The target is a GNAT family N-acetyltransferase: MNEHWQTSDWDLMDGETLLGRLTGYDVDQPRFLLRFAPTPAWEPIRPLFDAFAALRGPDPEGTAMMRVLRPIRDLGLTLVPAGGGTPLTEYILTIDGDEARLRY

The starting binder is a nanobody (VHH): QVQLVESGGGMVQPGGSLRLSCAASAFSFSLDDMSWVRRAPGKGPEWVSTISPFGGTTDYADSVKGRFTISRDNAKNTLYLQMNSLKPEDTALYYCAKISEFYPNEVAYWGQGTQVTVSS

The predicted pose of the binder on its target:
Amino acid sequence: MNEHWQTSDWDLMDGETLLGRLTGYDVDQPRFLLRFAPTPAWEPIRPLFDAFAALRGPDPEGTAMMRVLRPIRDLGLTLVPAGGGTPLTEYILTIDGDEARLRY
Amino acid sequence: QVQLVESGGGMVQPGGSLRLSCAASAFSFSLDDMSWVRRAPGKGPEWVSTISPFGGTTDYADSVKGRFTISRDNAKNTLYLQMNSLKPEDTALYYCAKISEFYPNEVAYWGQGTQVTVSS
């Protein structure tokens, strides 16, 4: 496993449709901090991510998080590395306006 | 109720190896960063290692880099710490810990710990 935590850029994809671009600008271990630049295709999906970003604790069992995350996971969105490589299909991504946080 | 149960500790000579396990229950294990923390006699808690929810990133304290490997099996709700090249200064009570990234007021949870003793 590479222990160098470098910023990375990703394309958020629904199949072949680009929903937006994620540009890494910092790391707050173990979390990657990114800017999100959406396309028009993002708008129908935004409410699901808004619900996830609005979640507040406590939620020690993760029940509330799984409830808001399930509809997002059902979309099957992938993160494609901007420089090429294997897309991520398992990750936790929060998008709130133009701010995003990623763990994988 | 969140439960974390550590095991695999014991007595070992310097240079030896141990593999610690942490069985997790009553929460969605794959949603959380998981950490190992240790407490040596007479000392406060020391962070050892952290692993991201799907294992994509790991991090280690400088004192254990190259000797310890953190891993997880989300299908078994189990966290592991492989400890190689053990030294007397690794003697401690080892805990696994759960901290939620998305809820900054959420309290960390840990188990009762498993004792690791490294001595000649």

The site combines a target loop (Leu55 to Gly62), nonpolar helix residues (Phe52, Met65, Met66), and strands with their flanking loops (Gln29 to Phe32, Glu90 to Thr94, Arg103, Tyr104). Numbering is sequential along each chain and follows no antibody scheme.

All structures and shifts in binding here are computed, and none is confirmed by measurement. Each step makes one change to the incumbent, the best binder so far.

Problem 1. In CDR2, binder Ser52 hydrogen-bonds to the backbone of target Tyr104. Claim: the p.Ser52Val variant is a better binder than the incumbent. Agree or disagree?

Solution. Disagree; it is predicted to bind worse and is dropped. No reliable pose emerges, but valine lacks a hydroxyl, so the hydrogen bond is the likely loss.

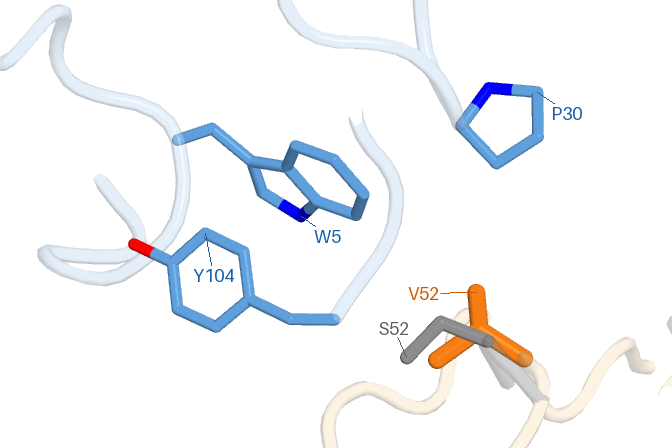
The p.Ser52Val change, with the old side chain gray, the new one orange, and target Trp5, Pro30 and Tyr104 blue. Only one of the repeated predictions is pictured each time, with dashes for its possible hydrogen bonds; the text follows the consensus of the predictions, so the two can differ.

Problem 2. In CDR3, binder Phe102 rests against target Phe52, Met65 and Thr94. Compare the p.Phe102Thr variant with the incumbent: which binds more tightly?

Solution. Neither; they are predicted to be about equivalent, and the incumbent stays. Threonine hydrogen-bonds to the backbone of target Gly57, while binder Tyr103 loses contact with target Arg56. The polar bond may offset the lost packing.

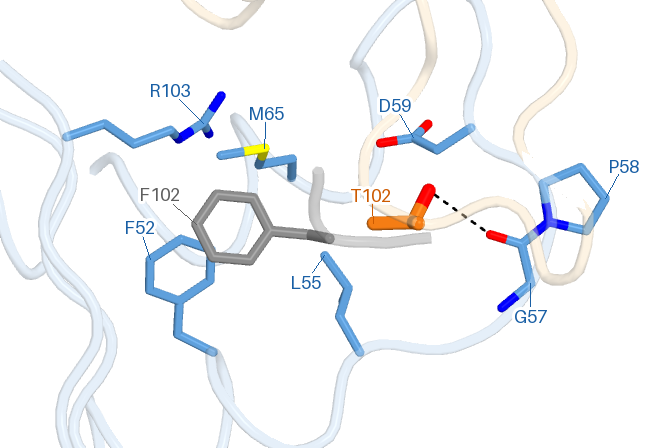
The p.Phe102Thr change beside target Phe52, Gly57 and Met65.

Problem 3. Binder Pro53, in CDR2, lies against target Ile92 and Arg103. After p.Pro53Gln, how well does the nanobody bind?

Solution. Far less well, by prediction, so proline stays. The variant cannot be placed with confidence. A long polar side chain probably fits poorly where the compact ring sits, and the loop may also lose rigidity.

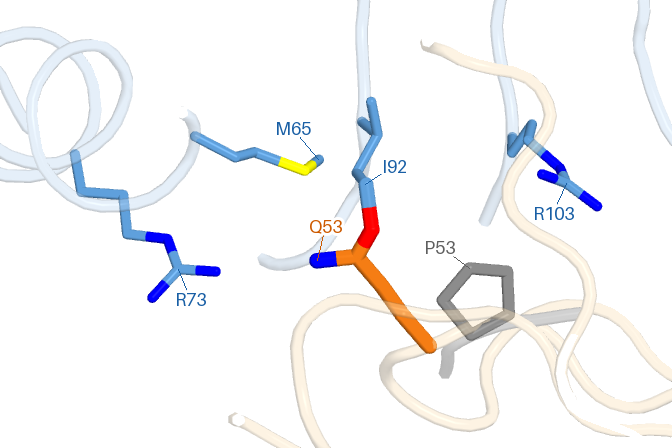
The p.Pro53Gln change near target Ile92 and Arg103.

Problem 4. Binder Glu101, in CDR3, touches target Arg31 and forms a salt bridge with target Arg103. Claim: the p.Glu101Phe variant binds better than the incumbent. Agree or disagree?

Solution. Disagree; predicted binding is about equal, and the change is not kept. Phenylalanine meets target Pro30, and its backbone hydrogen-bonds to target Arg31. These contacts may compensate for the salt bridge, which can be worth little when water competes for the charges.

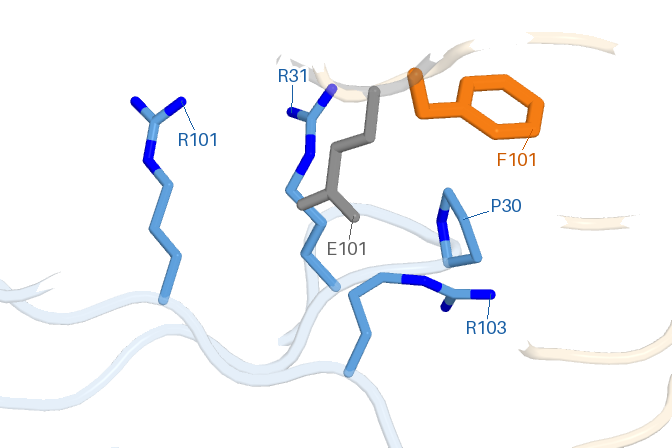
The p.Glu101Phe change with target Pro30, Arg31 and Arg103.

Problem 5. In CDR1, binder Leu31 nestles against target Gly62, Met65 and Met66, and its backbone hydrogen-bonds to target Arg103. Which binds more tightly, the p.Leu31Asp variant or the incumbent?

Solution. The incumbent, by a wide predicted margin. The variant's contacts are uncertain, but putting a carboxylate among methionines probably strips away its water without offering it a partner.

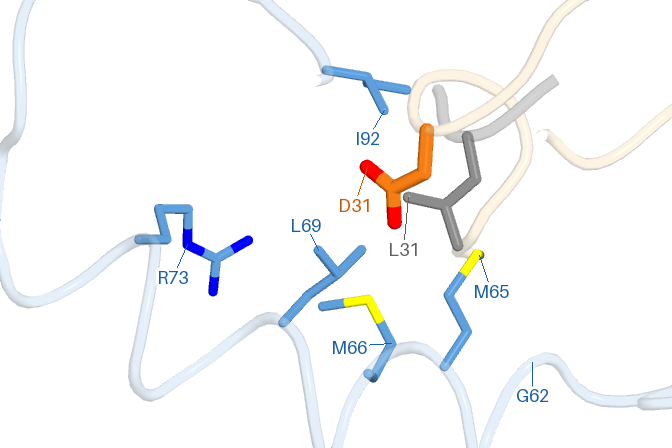
The p.Leu31Asp change among target Gly62, Met65 and Met66.

Problem 6. Binder Phe54, in CDR2, covers target Glu90, Tyr91, Ile92 and Tyr104. After p.Phe54Ala, how well does the nanobody bind?

Solution. It is expected to bind far less well, and the ring stays. No dependable pose is found. A methyl group presumably leaves most of this broad surface uncovered.

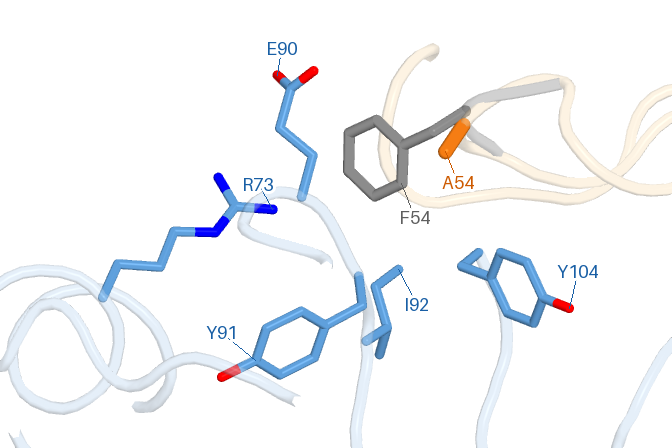
The p.Phe54Ala variant laid onto the earlier design's pose, with target Glu90, Tyr91, Ile92 and Tyr104.

Problem 7. Binder Tyr103, in CDR3, lies along target Leu55, Arg56, Gly57 and Asp59. Claim: the p.Tyr103Met variant is a better binder than the incumbent. Agree or disagree?

Solution. Disagree; computed binding is about the same, so the incumbent holds. Methionine reaches only target Gly57, and binder Thr57 parts from target Trp5. That so much contact can go suggests tyrosine gains little overall from its fit here.

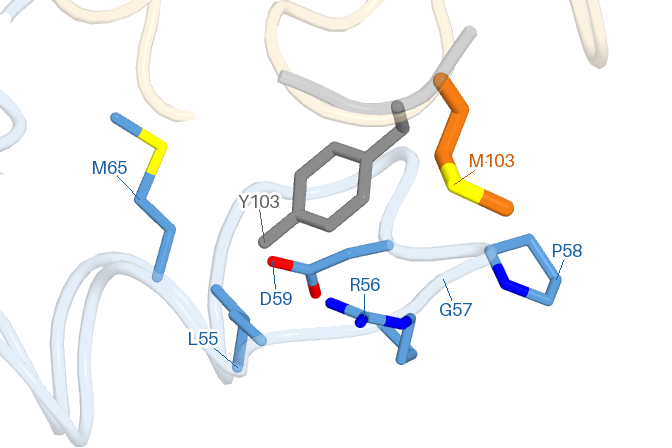
The p.Tyr103Met change along target Leu55 to Asp59.

Problem 8. Binder Glu101 still contacts target Arg31 and pairs with target Arg103. Compare the p.Glu101Tyr variant with the incumbent: which binds more tightly?

Solution. The incumbent is predicted to, and the variant has no trustworthy pose. Losing the charge is not enough to explain this, since phenylalanine is tolerated. Tyrosine's extra hydroxyl may be hard to accommodate.

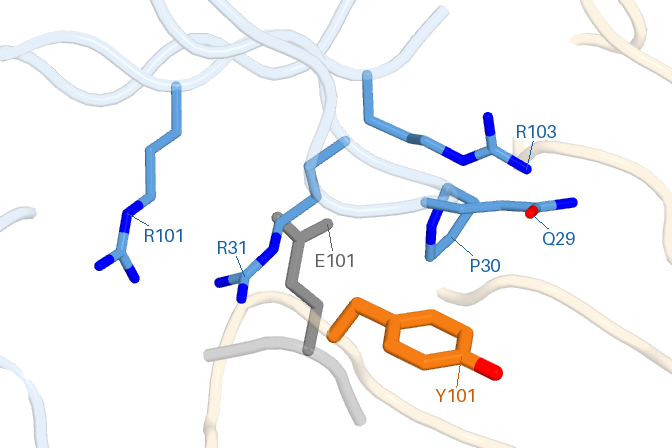
The p.Glu101Tyr change near target Pro30, Arg31 and Arg103.

Problem 9. The ring of binder Phe54 meets target Glu90, Tyr91, Ile92 and Tyr104. After p.Phe54Arg, how well does the nanobody bind?

Solution. Far less well in the prediction, and the change is discarded. Its placement is unresolved. Arginine could in principle pair with target Glu90, but a flexible, charged chain seems a poor substitute for a ring against isoleucine and tyrosines.

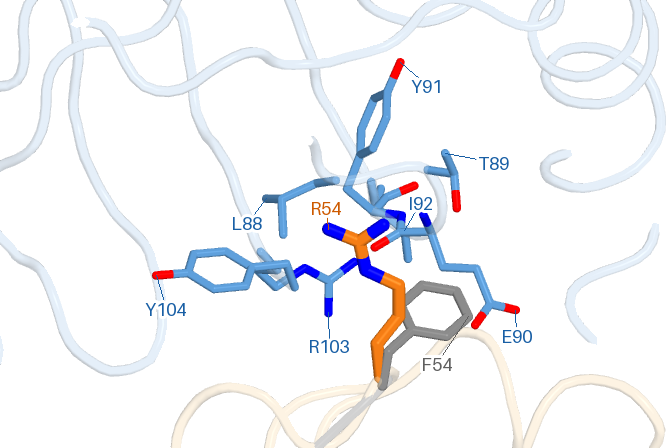
The p.Phe54Arg variant overlaid on the earlier design's pose, near target Glu90, Tyr91, Ile92 and Tyr104.

Problem 10. Binder Tyr103 contacts target Leu55, Arg56, Gly57 and Asp59. Claim: the p.Tyr103Leu variant binds better than the incumbent. Agree or disagree?

Solution. Disagree; the two are modelled as about equal, and leucine is not adopted. It touches the same target residues, and binder Pro104 gains contact with target Arg56. A nonaromatic side chain can apparently match what tyrosine contributes.

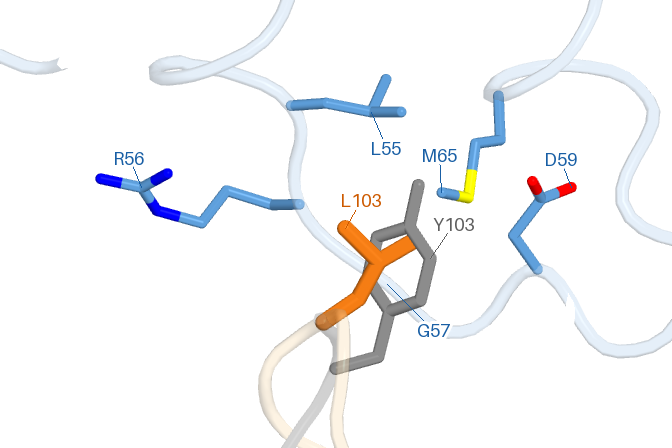
The p.Tyr103Leu change with target Leu55, Arg56, Gly57 and Asp59.

Problem 11. Binder Leu31 sits against target Gly62, Met65 and Met66. Compare the p.Leu31Val variant with the incumbent: which binds more tightly?

Solution. The incumbent does, by prediction. The variant yields no settled pose, though the penalty is smaller than with aspartate. Valine keeps the nonpolar character but may be too short to reach the methionines well.

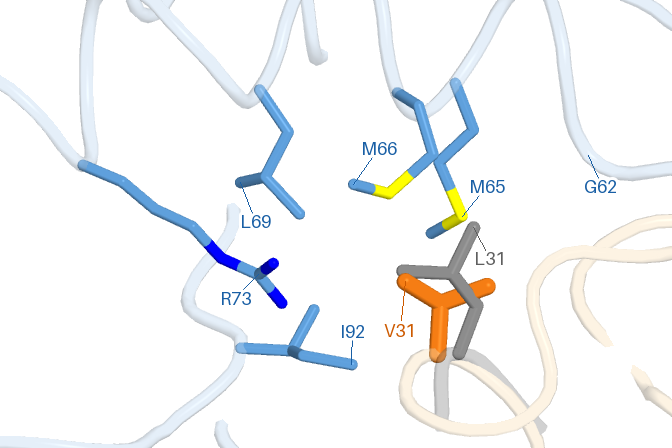
The p.Leu31Val change facing target Gly62, Met65 and Met66.

Problem 12. Binder Tyr103 lays its phenol ring by target Leu55, Arg56, Gly57 and Asp59. After p.Tyr103Phe, how well does the nanobody bind?

Solution. Better than before, by prediction, and this variant becomes the incumbent. Phenylalanine keeps those contacts and adds target Met65. Without the hydroxyl, the ring can probably settle against this nonpolar residue, which neither methionine nor leucine reaches from this position.

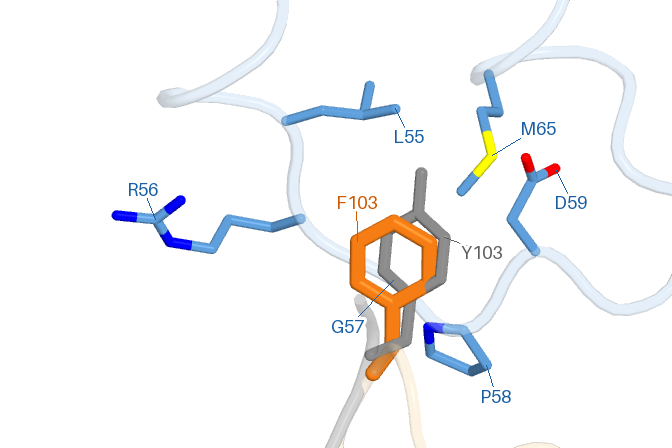
The p.Tyr103Phe change with target Leu55 to Asp59 and Met65.

Problem 13. Binder Tyr109, in CDR3, leans on target Pro60. Claim: the p.Tyr109Glu variant is a better binder than the incumbent. Agree or disagree?

Solution. Disagree; it is predicted to bind far worse, so tyrosine stays. No reliable pose is available. Aromatic rings stack well on proline, and glutamate probably forfeits that while bringing negative charge toward target Asp59 and Glu61.

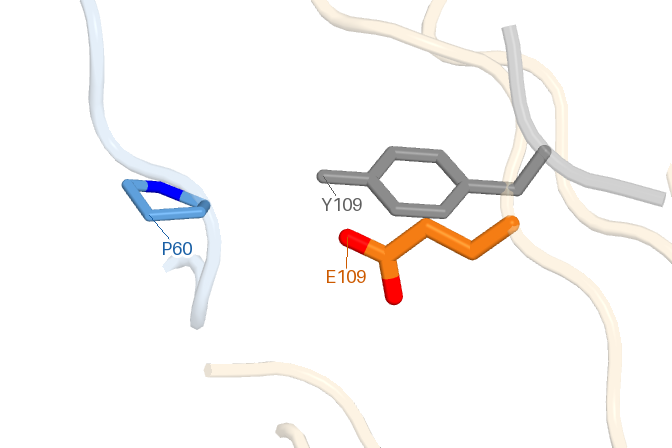
The p.Tyr109Glu change beside target Pro60.

Problem 14. Binder Phe103 now touches target Leu55, Arg56, Gly57, Asp59 and Met65. Which binds more tightly, the p.Phe103Trp variant or the incumbent?

Solution. The incumbent is expected to. Tryptophan only grazes target Arg56 and Gly57, and binder Glu106 loses both its contact with target Pro58 and its hydrogen bond to the backbone of target Asp59. Binder Asp33 gains a salt bridge with target Arg31, apparently too little to compensate. The larger ring probably cannot seat against the loop.

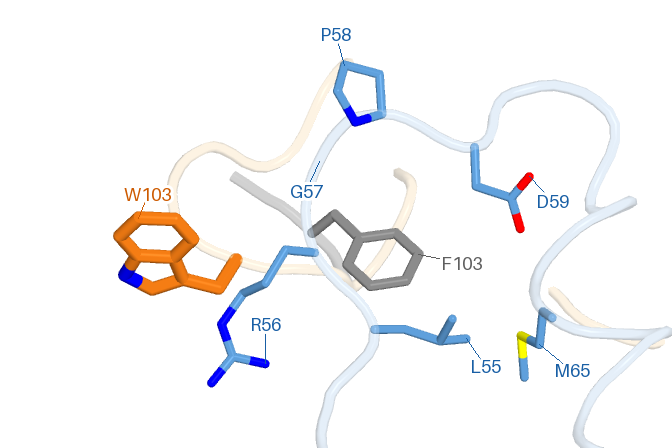
The p.Phe103Trp change near target Arg56, Gly57, Pro58 and Asp59.

Problem 15. Binder Pro53 abuts target Ile92 and Arg103. After p.Pro53Leu, how well does the nanobody bind?

Solution. Far less well, as computed, and the incumbent stands. The variant's pose is uncertain. Since both polar glutamine and nonpolar leucine fare badly, proline's compact shape or backbone constraint probably matters more than polarity.

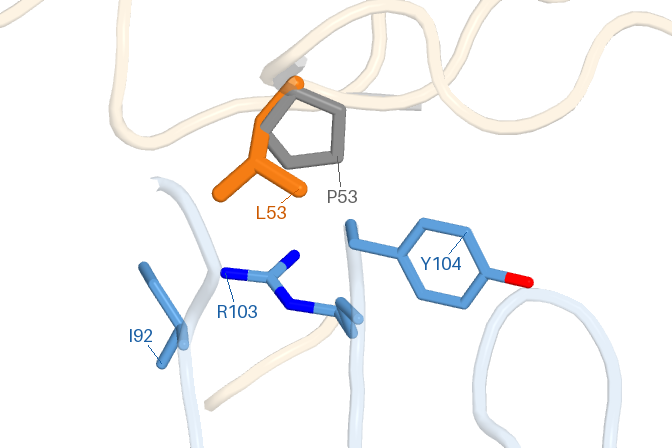
The p.Pro53Leu change with target Ile92, Arg103 and Tyr104.

Problem 16. Binder Phe54 still spans target Glu90, Tyr91, Ile92 and Tyr104. Claim: with p.Tyr103Phe in place, the p.Phe54Ala variant binds better than the incumbent. Agree or disagree?

Solution. Disagree; predicted binding is again far worse, with no convincing pose, and the change is dropped. The gain in CDR3 apparently cannot replace the packing supplied by CDR2.

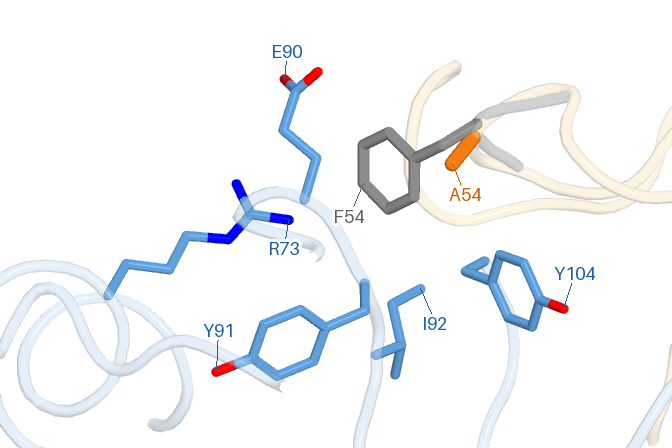
The p.Phe54Ala variant placed on the earlier design's pose, beside target Glu90, Tyr91, Ile92 and Tyr104.

Problem 17. Binder Asp32, in CDR1, makes no consistent contact with the target. Compare the p.Asp32Phe variant with the incumbent: which binds more tightly?

Solution. The variant is predicted to, and it becomes the incumbent. The new ring rests on target Glu61 and Gly62, and the backbone of binder Glu101 gains a hydrogen bond to target Arg31. Added packing and removal of a negative charge near an acidic loop may both help.

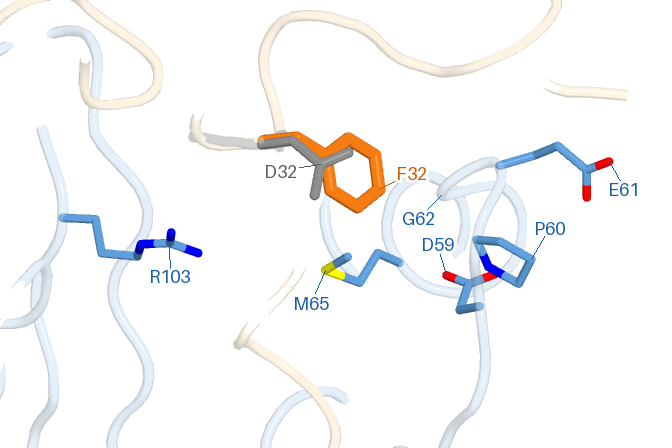
The p.Asp32Phe change beside target Asp59, Pro60, Glu61 and Gly62.

Problem 18. Binder Phe102 contacts target Phe52, Met65 and Thr94. After p.Phe102Trp, how well does the nanobody bind?

Solution. It is predicted to bind better, and the change is kept. Tryptophan retains target Phe52 and Met65 and trades Thr94 for Ile92 and Arg103. Binder Thr57 leaves target Trp5, and binder Glu101 loses its backbone bond to target Arg31. The broader ring probably outweighs these losses by bridging the target's helices and strands more fully.

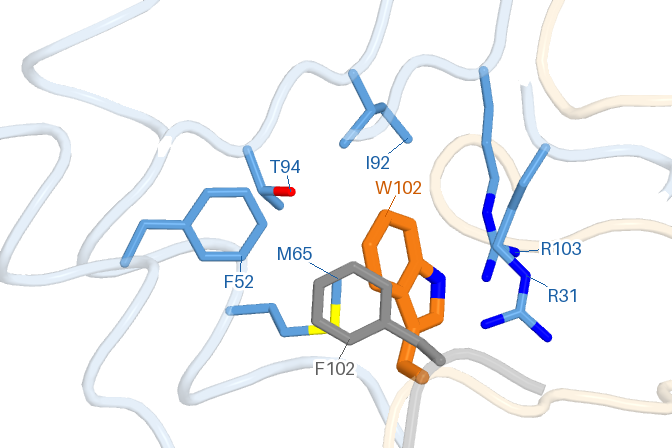
The p.Phe102Trp change among target Phe52, Met65, Ile92 and Arg103.

The best design of the series carries p.Asp32Phe, p.Phe102Trp and p.Tyr103Phe. Its interface is modelled with confidence, and it is predicted to bind far better than the starting nanobody.

Its sequence is: QVQLVESGGGMVQPGGSLRLSCAASAFSFSLFDMSWVRRAPGKGPEWVSTISPFGGTTDYADSVKGRFTISRDNAKNTLYLQMNSLKPEDTALYYCAKISEWFPNEVAYWGQGTQVTVSS

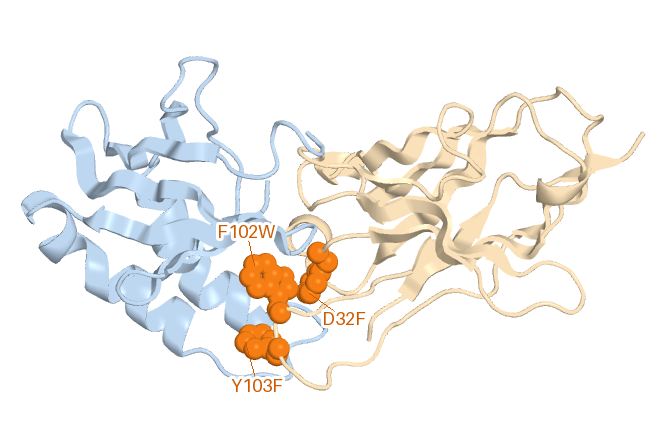
The whole final complex, with the target pale blue, the binder pale orange, and side chains that differ from the start as orange spheres.

Against this target, the predictions favor nonpolar side chains gathered around target Met65: leucine at binder position 31, tryptophan at 102 and phenylalanine at 103. Size has to suit each spot, since tryptophan helps at 102 and hurts at 103. Along the target's acidic loop, they favor rings at binder positions 32 and 109 over the acidic alternatives.

On the strand side, they favor keeping binder Ser52 for its hydrogen bond, Pro53 for its compact shape and Phe54 for its broad ring. The best design also retains the salt bridge from binder Asp33 to target Arg103 and backbone bonds from binder Ser28 and Gly56 to target Glu61 and Tyr104, respectively, though no step tests these. Binder position 101 accepts glutamate or phenylalanine about equally.

In the binder, the predictions argue against valine at 52, tyrosine at 101, glutamine or leucine at 53, and shorter or charged side chains at 31, 54 and 109.